The target is Repressor from Enterobacterales, possibly a single domain of it: MNMSEKIRAIRKAEGLTQVKFCEISGLALSTLKNYEGGHAEPGLQAILQLTKSQRFEKYTLWLMTDKTAPESGQIAPGCAHSGQGSKDSGLSERNVG

The starting antibody Fv, with heavy (HC) and light (LC) chains each numbered sequentially: VH: QVQLVQSGAEVKKPGASVKVSCKASGYTFTDHFIHWVRQAPGQGLEWMGRIFPDNGITKYAPRLQDRVTMTRDTSTSTVYMELSSLRSEDTAVYYCARDDDPDNYLAYWGQGTTVTVSS VL: DVVMTQSPLSLPVTLGQPASISCKSSQSLVDQFGISYLNWFQQRPGQSPRRLIYENSNRDSGVPDRFSGSGSGTDFTLKISRVEAEDVGVYYCMQDRHTPLTFGQGTRLEIK

Predicted structure:
């Protein structure tokens, strides 16, 4: 998963529209659409905006390292288990959920 | 409310170019993709490509990429699609369409622009 | 390119009866999160297409609940539980998982 795919996975796992995700994270809508449309990769400032949000800080370890630490409140997005692959590539879920 | 208003019908000869405009209103123009889709008479829909007005970056259908150019003018909130080296099979209704809040695809459509290519 | 195949291509239906349209893709449209990148559009005579359903099963705002989408992987179905006169038109499936975006051939729904 590239960083843009991870951001989309977080948004979908939270059940959020692009507008609502931007309201919570502080990202501009045009920025998020650039990422999810595959026209740009998130830079450090975009990642910091996301991870500084109380709602999304629980994904910080996974976002940066693909690892989780559930005992410390750090998780991956919980999504349906039946996918045959992603839009660009497939990834294994690290969490039940 | 979201509106996409396209330029009027065009009649062209083979080998010419056509440039269709799509003027957007009712939302922040730079926040949303504009796609172009065409429909030949009595036929289905063919996606031509998209542009992101914020930065002007485009993605074209491979079958058309040598002949299609999409541009925008942020001062007038207008997207343009230009198709060159026209052939009779390019006769179609050309639509612009905007993405949606939950996803990046084809939620709001313009009224269509008829382009006729005849000798 | 992902090939989208609809059946039937012509669908005469008695008013008030159900209708069902099949759409098959040449590649999987489901990602690892179970999201299906399959959309349904309606085009009434003389009008622009209108999106009915996105992500296989989500109705757009203002779409009547008699329309529903189902399926998985490569096999998708649009159902109309009770056909009304205003449902006459052509229905297209479209995939948006793979570039270029591709449509099915269309299914013409008519009242017989």
């Amino acid at each position: 998963m590239n960083m843009s795919e991870k951001i989309r996975a977080i948004r979908k796992a939270e059940g959020l529209t692009q507008v609502k995700f931007c309201e919570i994270s502080g990202l501009a809508l045009s920025t998020l659409k650039n990422y999810e449309g595959g026209h740009a990769e998130p830079g450090l400032q975009a990642i910091l905006q996301l991870t500084k949000s109380q709602r999304f800080e629980k994904y910080t370890l996974w976002l940066m390292t693909d690892k989780t630490a559930p005992e410390s409140g750090q998780i991956a997005p919980g999504c349906a288990h039946s996918g045959q692959g992603s839009k660009d590539s497939g990834l294994s879920e690290r969490n039940v959920g | 409310q979201v509106q996409l208003v396209q330029s009027g019908a065009e009649v062209k000869k083979p080998g010419a170019s056509v440039k269709v405009s799509c003027k957007a209103s009712g939302y922040t123009f730079t926040d949303h993709f504009i796609h172009w889709v065409r429909q030949a008479p009595g036929q289905g829909l063919e996606w031509m490509g998209r542009i992101f007005p914020d930065n002007g970056i485009t993605k074209y259908a491979p079958r058309l990429q040598d002949r299609v150019t999409m541009t925008r003018d942020t001062s007038t909130s207008t997207v343009y699609m230009e198709l060159s080296s026209l052939r009779s099979e390019d006769t179609a209704v050309y639509y612009c369409a905007r993405d949606d809040d939950p996803d990046n695809y084809l939620a709001y459509w313009g009224q269509g622009t008829t382009v006729t290519v005849s000798s | 390119d992902v090939v989208m195949t609809q059946s039937p291509l012509s669908l005469p239906v008695t008013l008030g009866q159900p209708a069902s349209i099949s759409c098959k893709s040449s590649q999987s449209l489901v990602d690892q999160f179970g999201i299906s990148y399959l959309n349904w559009f309606q085009q009434r005579p003389g009008q622009s297409p209108r999106r009915l359903i996105y992500e296989n099963s989500n109705r757009d705002s203002g779409v009547p609940d008699r329309f529903s989408g189902s399926g998985s992987g490569t096999d998708f179905t649009l159902k109309i539980s009770r056909v009304e006169a205003e449902d006459v038109g052509v229905y297209y499936c479209m995939q948006d998982r793979h570039t270029p975006l591709t449509f099915g051939q269309g299914t013409r729904l008519e009242i017989k």

All structures here are predicted, and every binding outcome is computed from them rather than measured.

## Variant 1

HC D100Q with LC D31N brings a large predicted loss in binding, so the starting design remains the template, the best design so far. HC D100 hydrogen-bonds to target K33 through its backbone, while LC D31 has no stable contact. The variant cannot be placed reliably, and these contacts do not explain why.

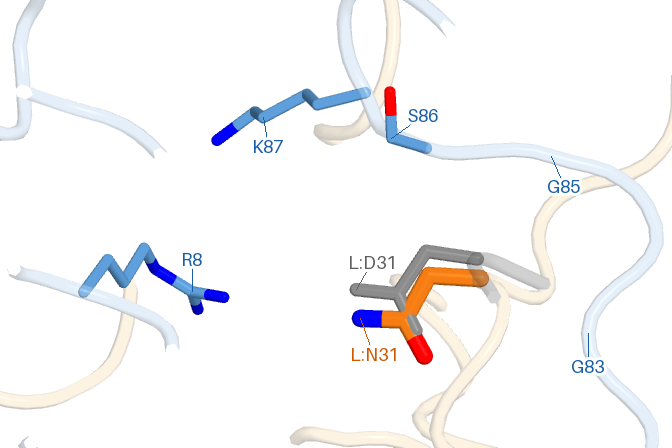
LC D31N overlaid on the template's pose near target R8, S86 and K87, with the old side chain gray, the new one orange and target residues blue. Each close-up shows one of several predicted models, with close polar atoms joined by dashes; the discussion ignores those that don't recur across predictions.

## Variant 2

One would expect the HC F33Y and HC F52Y variant to bind far more weakly than the template. Both phenylalanines lie against target K33, with HC F33 also meeting target G37 and H39, and HC F52 target S30 and N34. No dependable pose emerges, perhaps because an added hydroxyl crowds this patch.

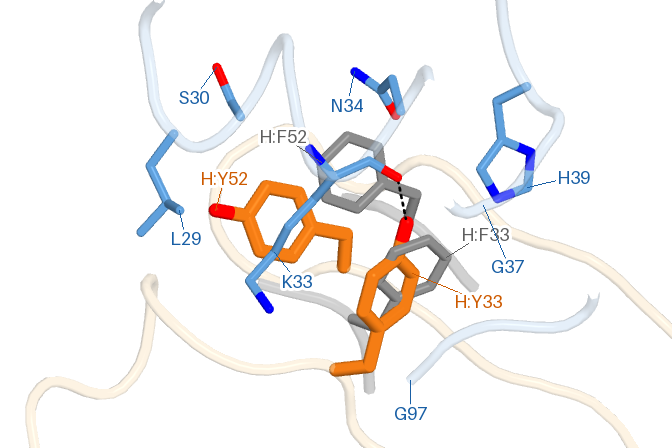
HC F33Y and HC F52Y with target S30, K33, N34, G37 and H39.

## Variant 3

The binding outlook for HC H32Y with LC F33V is likely negative. In the template, HC H32 rests on target K33, and LC F33 covers target M1, A9 and C79. Valine may be too small for that nonpolar patch, but the new pose is uncertain and neither edit is isolated.

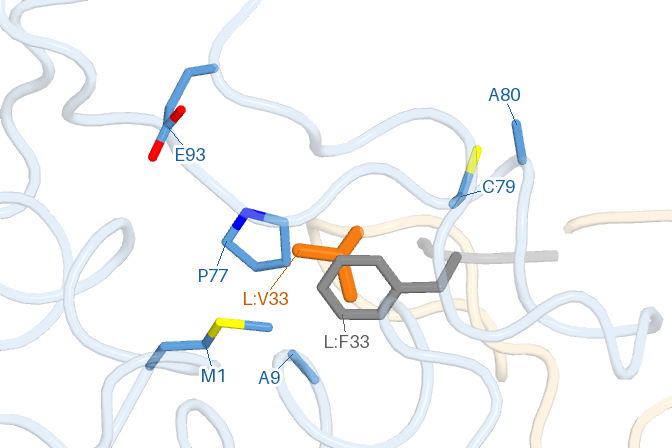
LC F33V with target M1, A9 and C79.

## Variant 4

The binder takes HC R50F and HC F52Y, and severe impairment of binding is predicted. In CDR-H2, HC R50 hydrogen-bonds to target H39 and the G37 backbone, which a phenylalanine side chain cannot do. With no trustworthy pose, disturbed packing at HC 52 is equally possible.

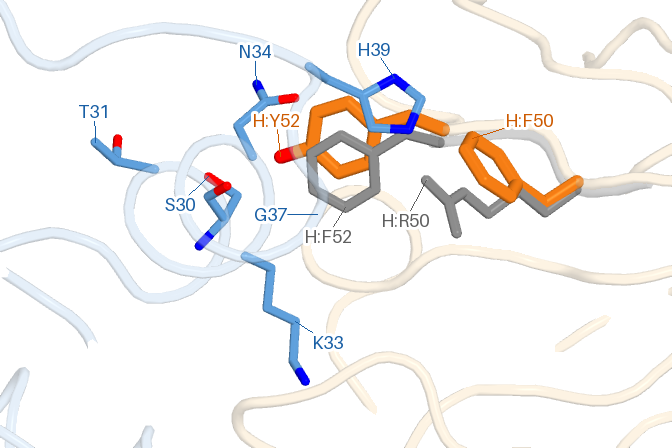
HC R50F and HC F52Y overlaid on the template's pose, with target K33, N34, G37 and H39.

## Variant 5

The takeaway for HC D31K with LC D31Y is that predicted binding deteriorates sharply. HC D31 touches target L29, LC D31 has no regular partner, and the variant finds no clear placement. Removing negative charge may be costly against a site rich in lysine and arginine.

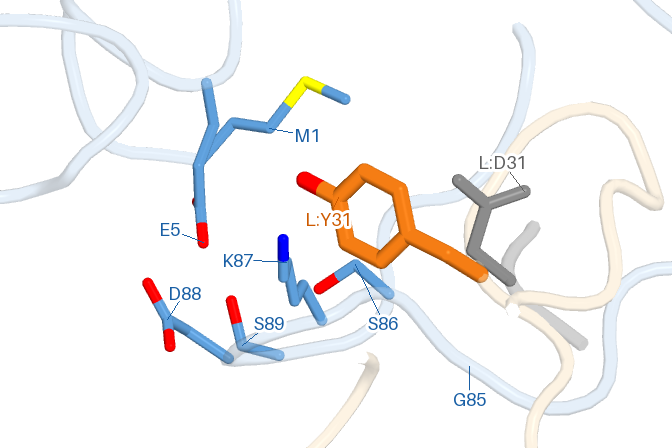
LC D31Y overlaid on the template's pose, with target M1, E5 and G85 to S89.

## Variant 6

With HC I57T and LC D31N in place, modelled binding is much weaker than the template's. HC I57 leans on target H39, and threonine offers less nonpolar surface. However, the new contacts are unresolved, and LC D31N, shared with variant 1, could also be responsible.

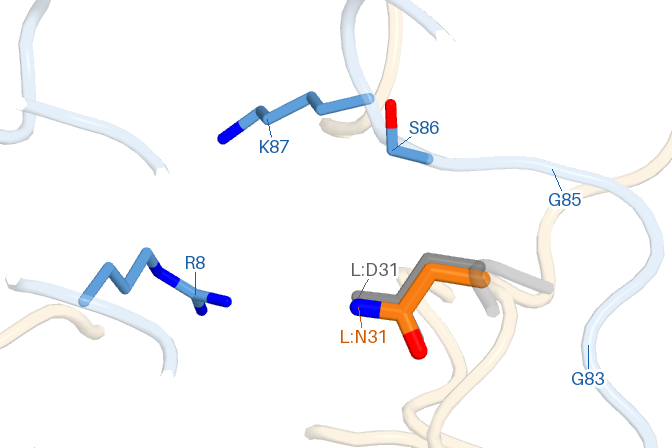
LC D31N overlaid on the template's pose, with target R8, G83 and G85 to K87.

## Variant 7

For HC D31L with HC N104P, the computed consequence is a large loss in binding. HC D31 contacts target L29, and HC N104 in CDR-H3 hydrogen-bonds to target Q18 and K33. Proline removes the polar side chain and may distort the loop, though no reliable pose confirms this.

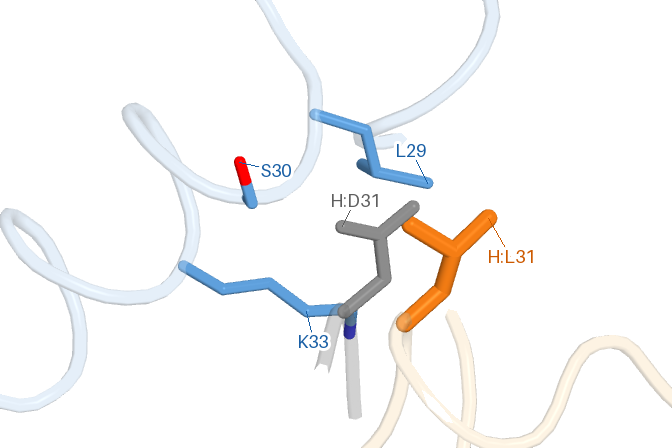
HC D31L with target L29, S30 and K33.

## Variant 8

The HC I57K and LC R97W variant is expected to bind more weakly than the template. A charge replaces the hydrophobic side chain against target H39, while a bulky ring enters CDR-L3 where there is no persistent contact. Either could hurt, and the resulting pose is uncertain.

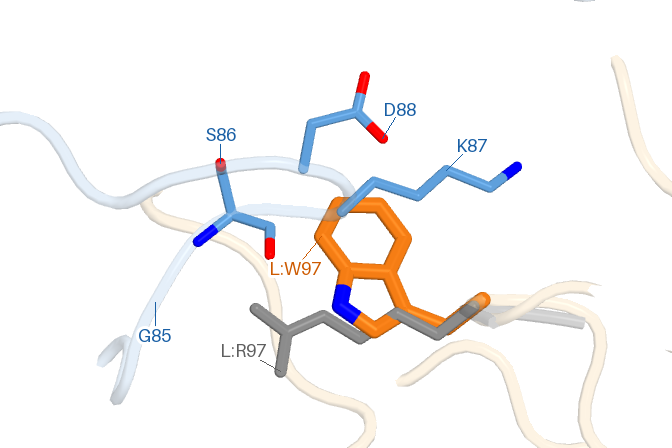
LC R97W overlaid on the template's pose, with target G85 to D88.

## Variant 9

For LC Q32G with LC F33V, the predicted binding outlook is negative. LC Q32 only grazes the target, whereas LC F33 sits on target M1, A9 and C79. The variant has no settled pose, but a second loss involving LC F33V suggests that the ring matters.

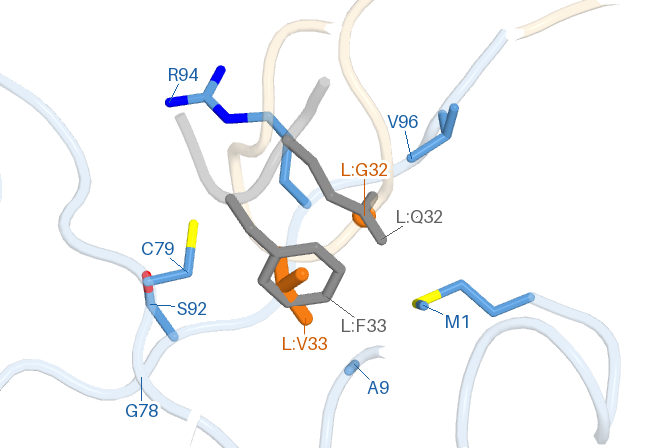
LC Q32G and LC F33V with target M1, A9, C79 and S92.

## Variant 10

The binder is changed by HC P102T and LC I35F. A large predicted enhancement of binding follows, and this becomes the template. HC P102 only brushes target R11 and K12, while threonine packs against target T17. LC F35 keeps the contact with target K12, possibly giving its aliphatic stem a broader surface.

The pose shifts, and HC D103 gains salt bridges to target R8, R11 and K12. HC D99 loses its packing on target K33, and HC D101 lets go of target T17. Replacing proline may free CDR-H3 to reach the basic patch, but neither edit can be credited alone.

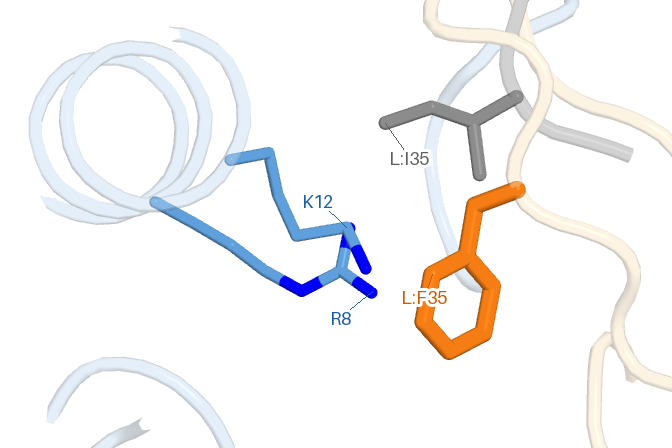
LC I35F with target R8 and K12.

## Variant 11

The upshot of HC F52Y with HC Y105F is that computed binding deteriorates greatly. HC F52 fits against target S30, K33, N34 and H39, while HC Y105 has no consistent contact. As in the earlier variants carrying HC F52Y, no credible pose emerges, suggesting that the hydroxyl is poorly tolerated.

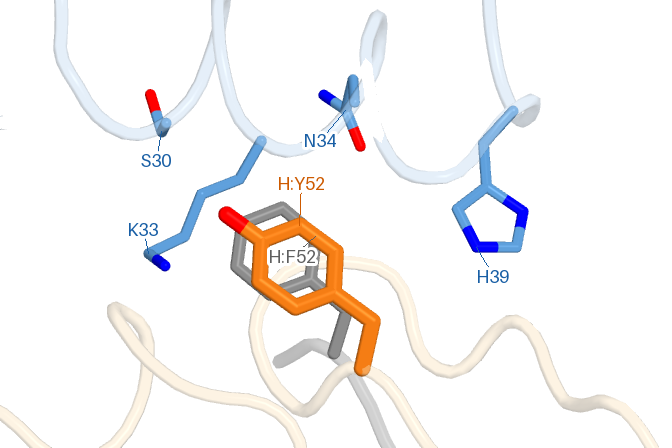
HC F52Y with target S30, K33, N34 and H39.

## Variant 12

With HC I57R and LC Q32S, predicted binding is far weaker than the template's. Beforehand, HC I57 meets target H39, and LC Q32 pairs backbone to backbone with target A80. The new contacts are unclear, but another polar replacement at HC 57 accompanies a loss, hinting at a need for hydrophobic packing.

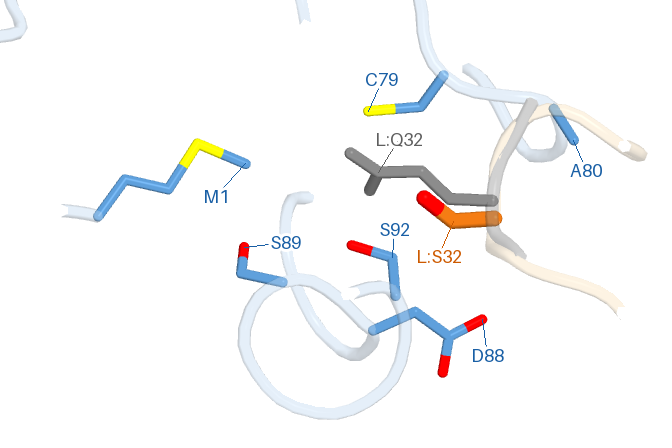
LC Q32S overlaid on the template's pose, with target M1, C79, A80 and S92.

## Variant 13

HC D101T with HC T102A produces a large modelled loss in binding. HC T101 keeps the backbone bond to target Q18 and the packing on V19, but loses the backbone bond to V19. HC A102 leaves target T17 and only skims R11. The pose shifts, separating LC Q32 from target A80 and LC F33 from target G78, so this stretch of CDR-H3 may help position both chains.

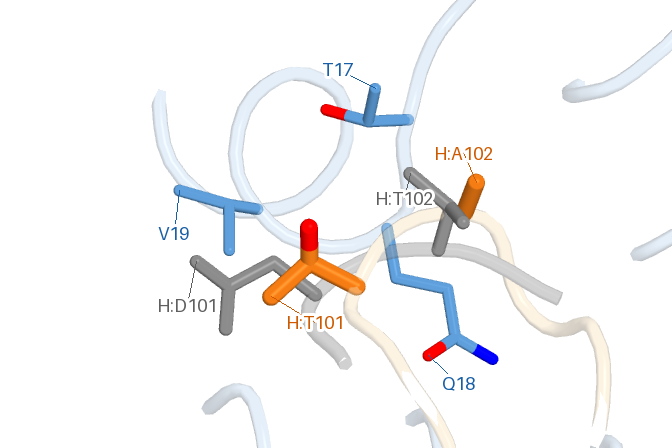
HC D101T and HC T102A with target T17, Q18 and V19.

## Variant 14

One would expect HC D31N with LC Q32S to tighten binding, and both edits join the template. HC N31 retains the contact with target L29. LC S32 trades the backbone bond to target A80 for backbone and side-chain hydrogen bonds to target E93, whose carboxylate plausibly suits a small hydroxyl donor. LC D31 and LC R97 also engage target E93, and HC R50 bonds to the target V96 backbone. LC Q32S now looks the less likely cause of the loss in variant 12.

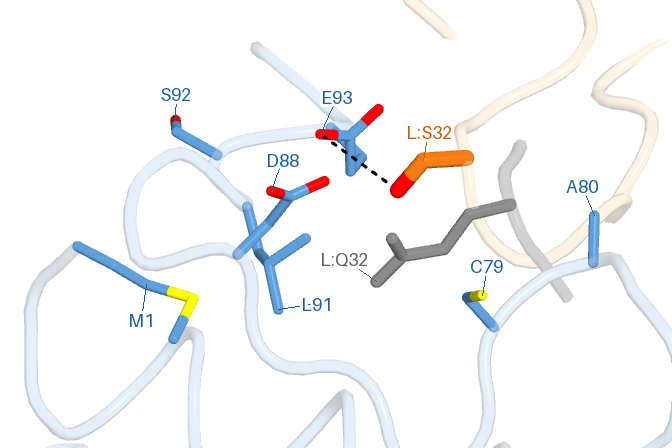
LC Q32S with target A80, S92 and E93.

## Variant 15

The binding outlook for HC H32Y with LC Y37F is predicted to be positive, and both edits carry forward. HC Y32 exchanges a hydrogen bond to target K33 for packing against target L29 and K33. LC F37 gives up a hydrogen bond to target R8 but still lies against R8 and R94. HC T102 leaves target T17, and HC D103 loses its salt bridge to target R11 while meeting E36.

Broader aromatic packing may outweigh the lost bonds. HC H32Y also appears in variant 3, so that loss may reflect LC F33V or the earlier template.

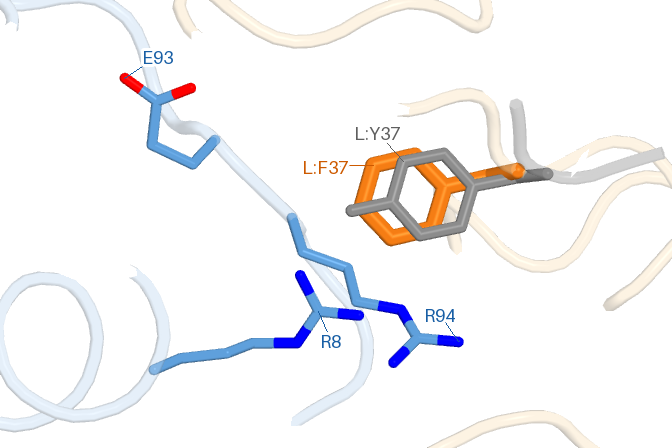
LC Y37F with target R8, E93 and R94.

## Variant 16

The binder receives HC F33R and LC S32T, and predicted binding is badly impaired, so the template stands. HC R33 still packs against target K33 and bonds to its backbone, but loses target H39 and brings positive charges together. LC T32 loses the bonds to target E93, perhaps because its extra methyl fits poorly. HC K59 also loses its bond to target G97, and LC R97 its contacts with target S92 and R94.

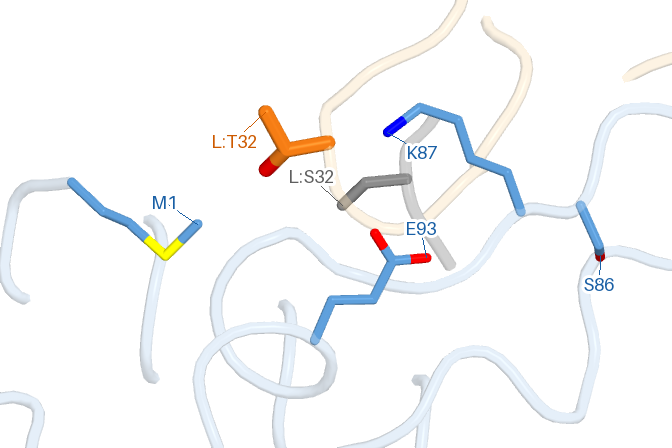
LC S32T with target M1, S86, K87 and E93.

## What the predictions favor

The best design is variant 15, predicted to bind far better than the start. It carries HC D31N, H32Y and P102T, and LC Q32S, I35F and Y37F.

Its sequence: VH: QVQLVQSGAEVKKPGASVKVSCKASGYTFTNYFIHWVRQAPGQGLEWMGRIFPDNGITKYAPRLQDRVTMTRDTSTSTVYMELSSLRSEDTAVYYCARDDDTDNYLAYWGQGTTVTVSS VL: DVVMTQSPLSLPVTLGQPASISCKSSQSLVDSFGFSFLNWFQQRPGQSPRRLIYENSNRDSGVPDRFSGSGSGTDFTLKISRVEAEDVGVYYCMQDRHTPLTFGQGTRLEIK

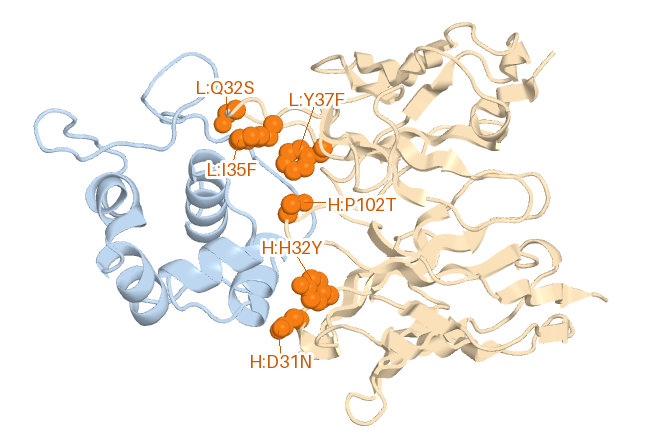
The whole final complex, with the target pale blue, the binder pale orange and side chains that differ from the start as orange spheres.

The predictions favor acids and aromatic rings around the target's basic residues. HC D99 pairs with target K33, which is flanked by HC Y32, F33 and F52. HC D103 pairs with target R8 and R94, LC D96 with target R94, and LC E55 with target K12. Phenylalanines at LC 35 and 37 pack against these same basic residues.

Target H39 appears to suit arginine at HC 50 and hydrophobic isoleucine at HC 57. Target M1 and A9 favor a ring at LC 33, and target E93 a serine at LC 32. In CDR-H3, the preferred arrangement is HC D101 alongside target Q18 and V19, followed by threonine.

Because every edit comes paired, individual cautions are inferences. The predictions disfavor tyrosine at HC 33 or 52, positive charge beside target K33, polar or charged residues at HC 57, proline at HC 104, a smaller side chain at LC 33, and replacement of LC D31.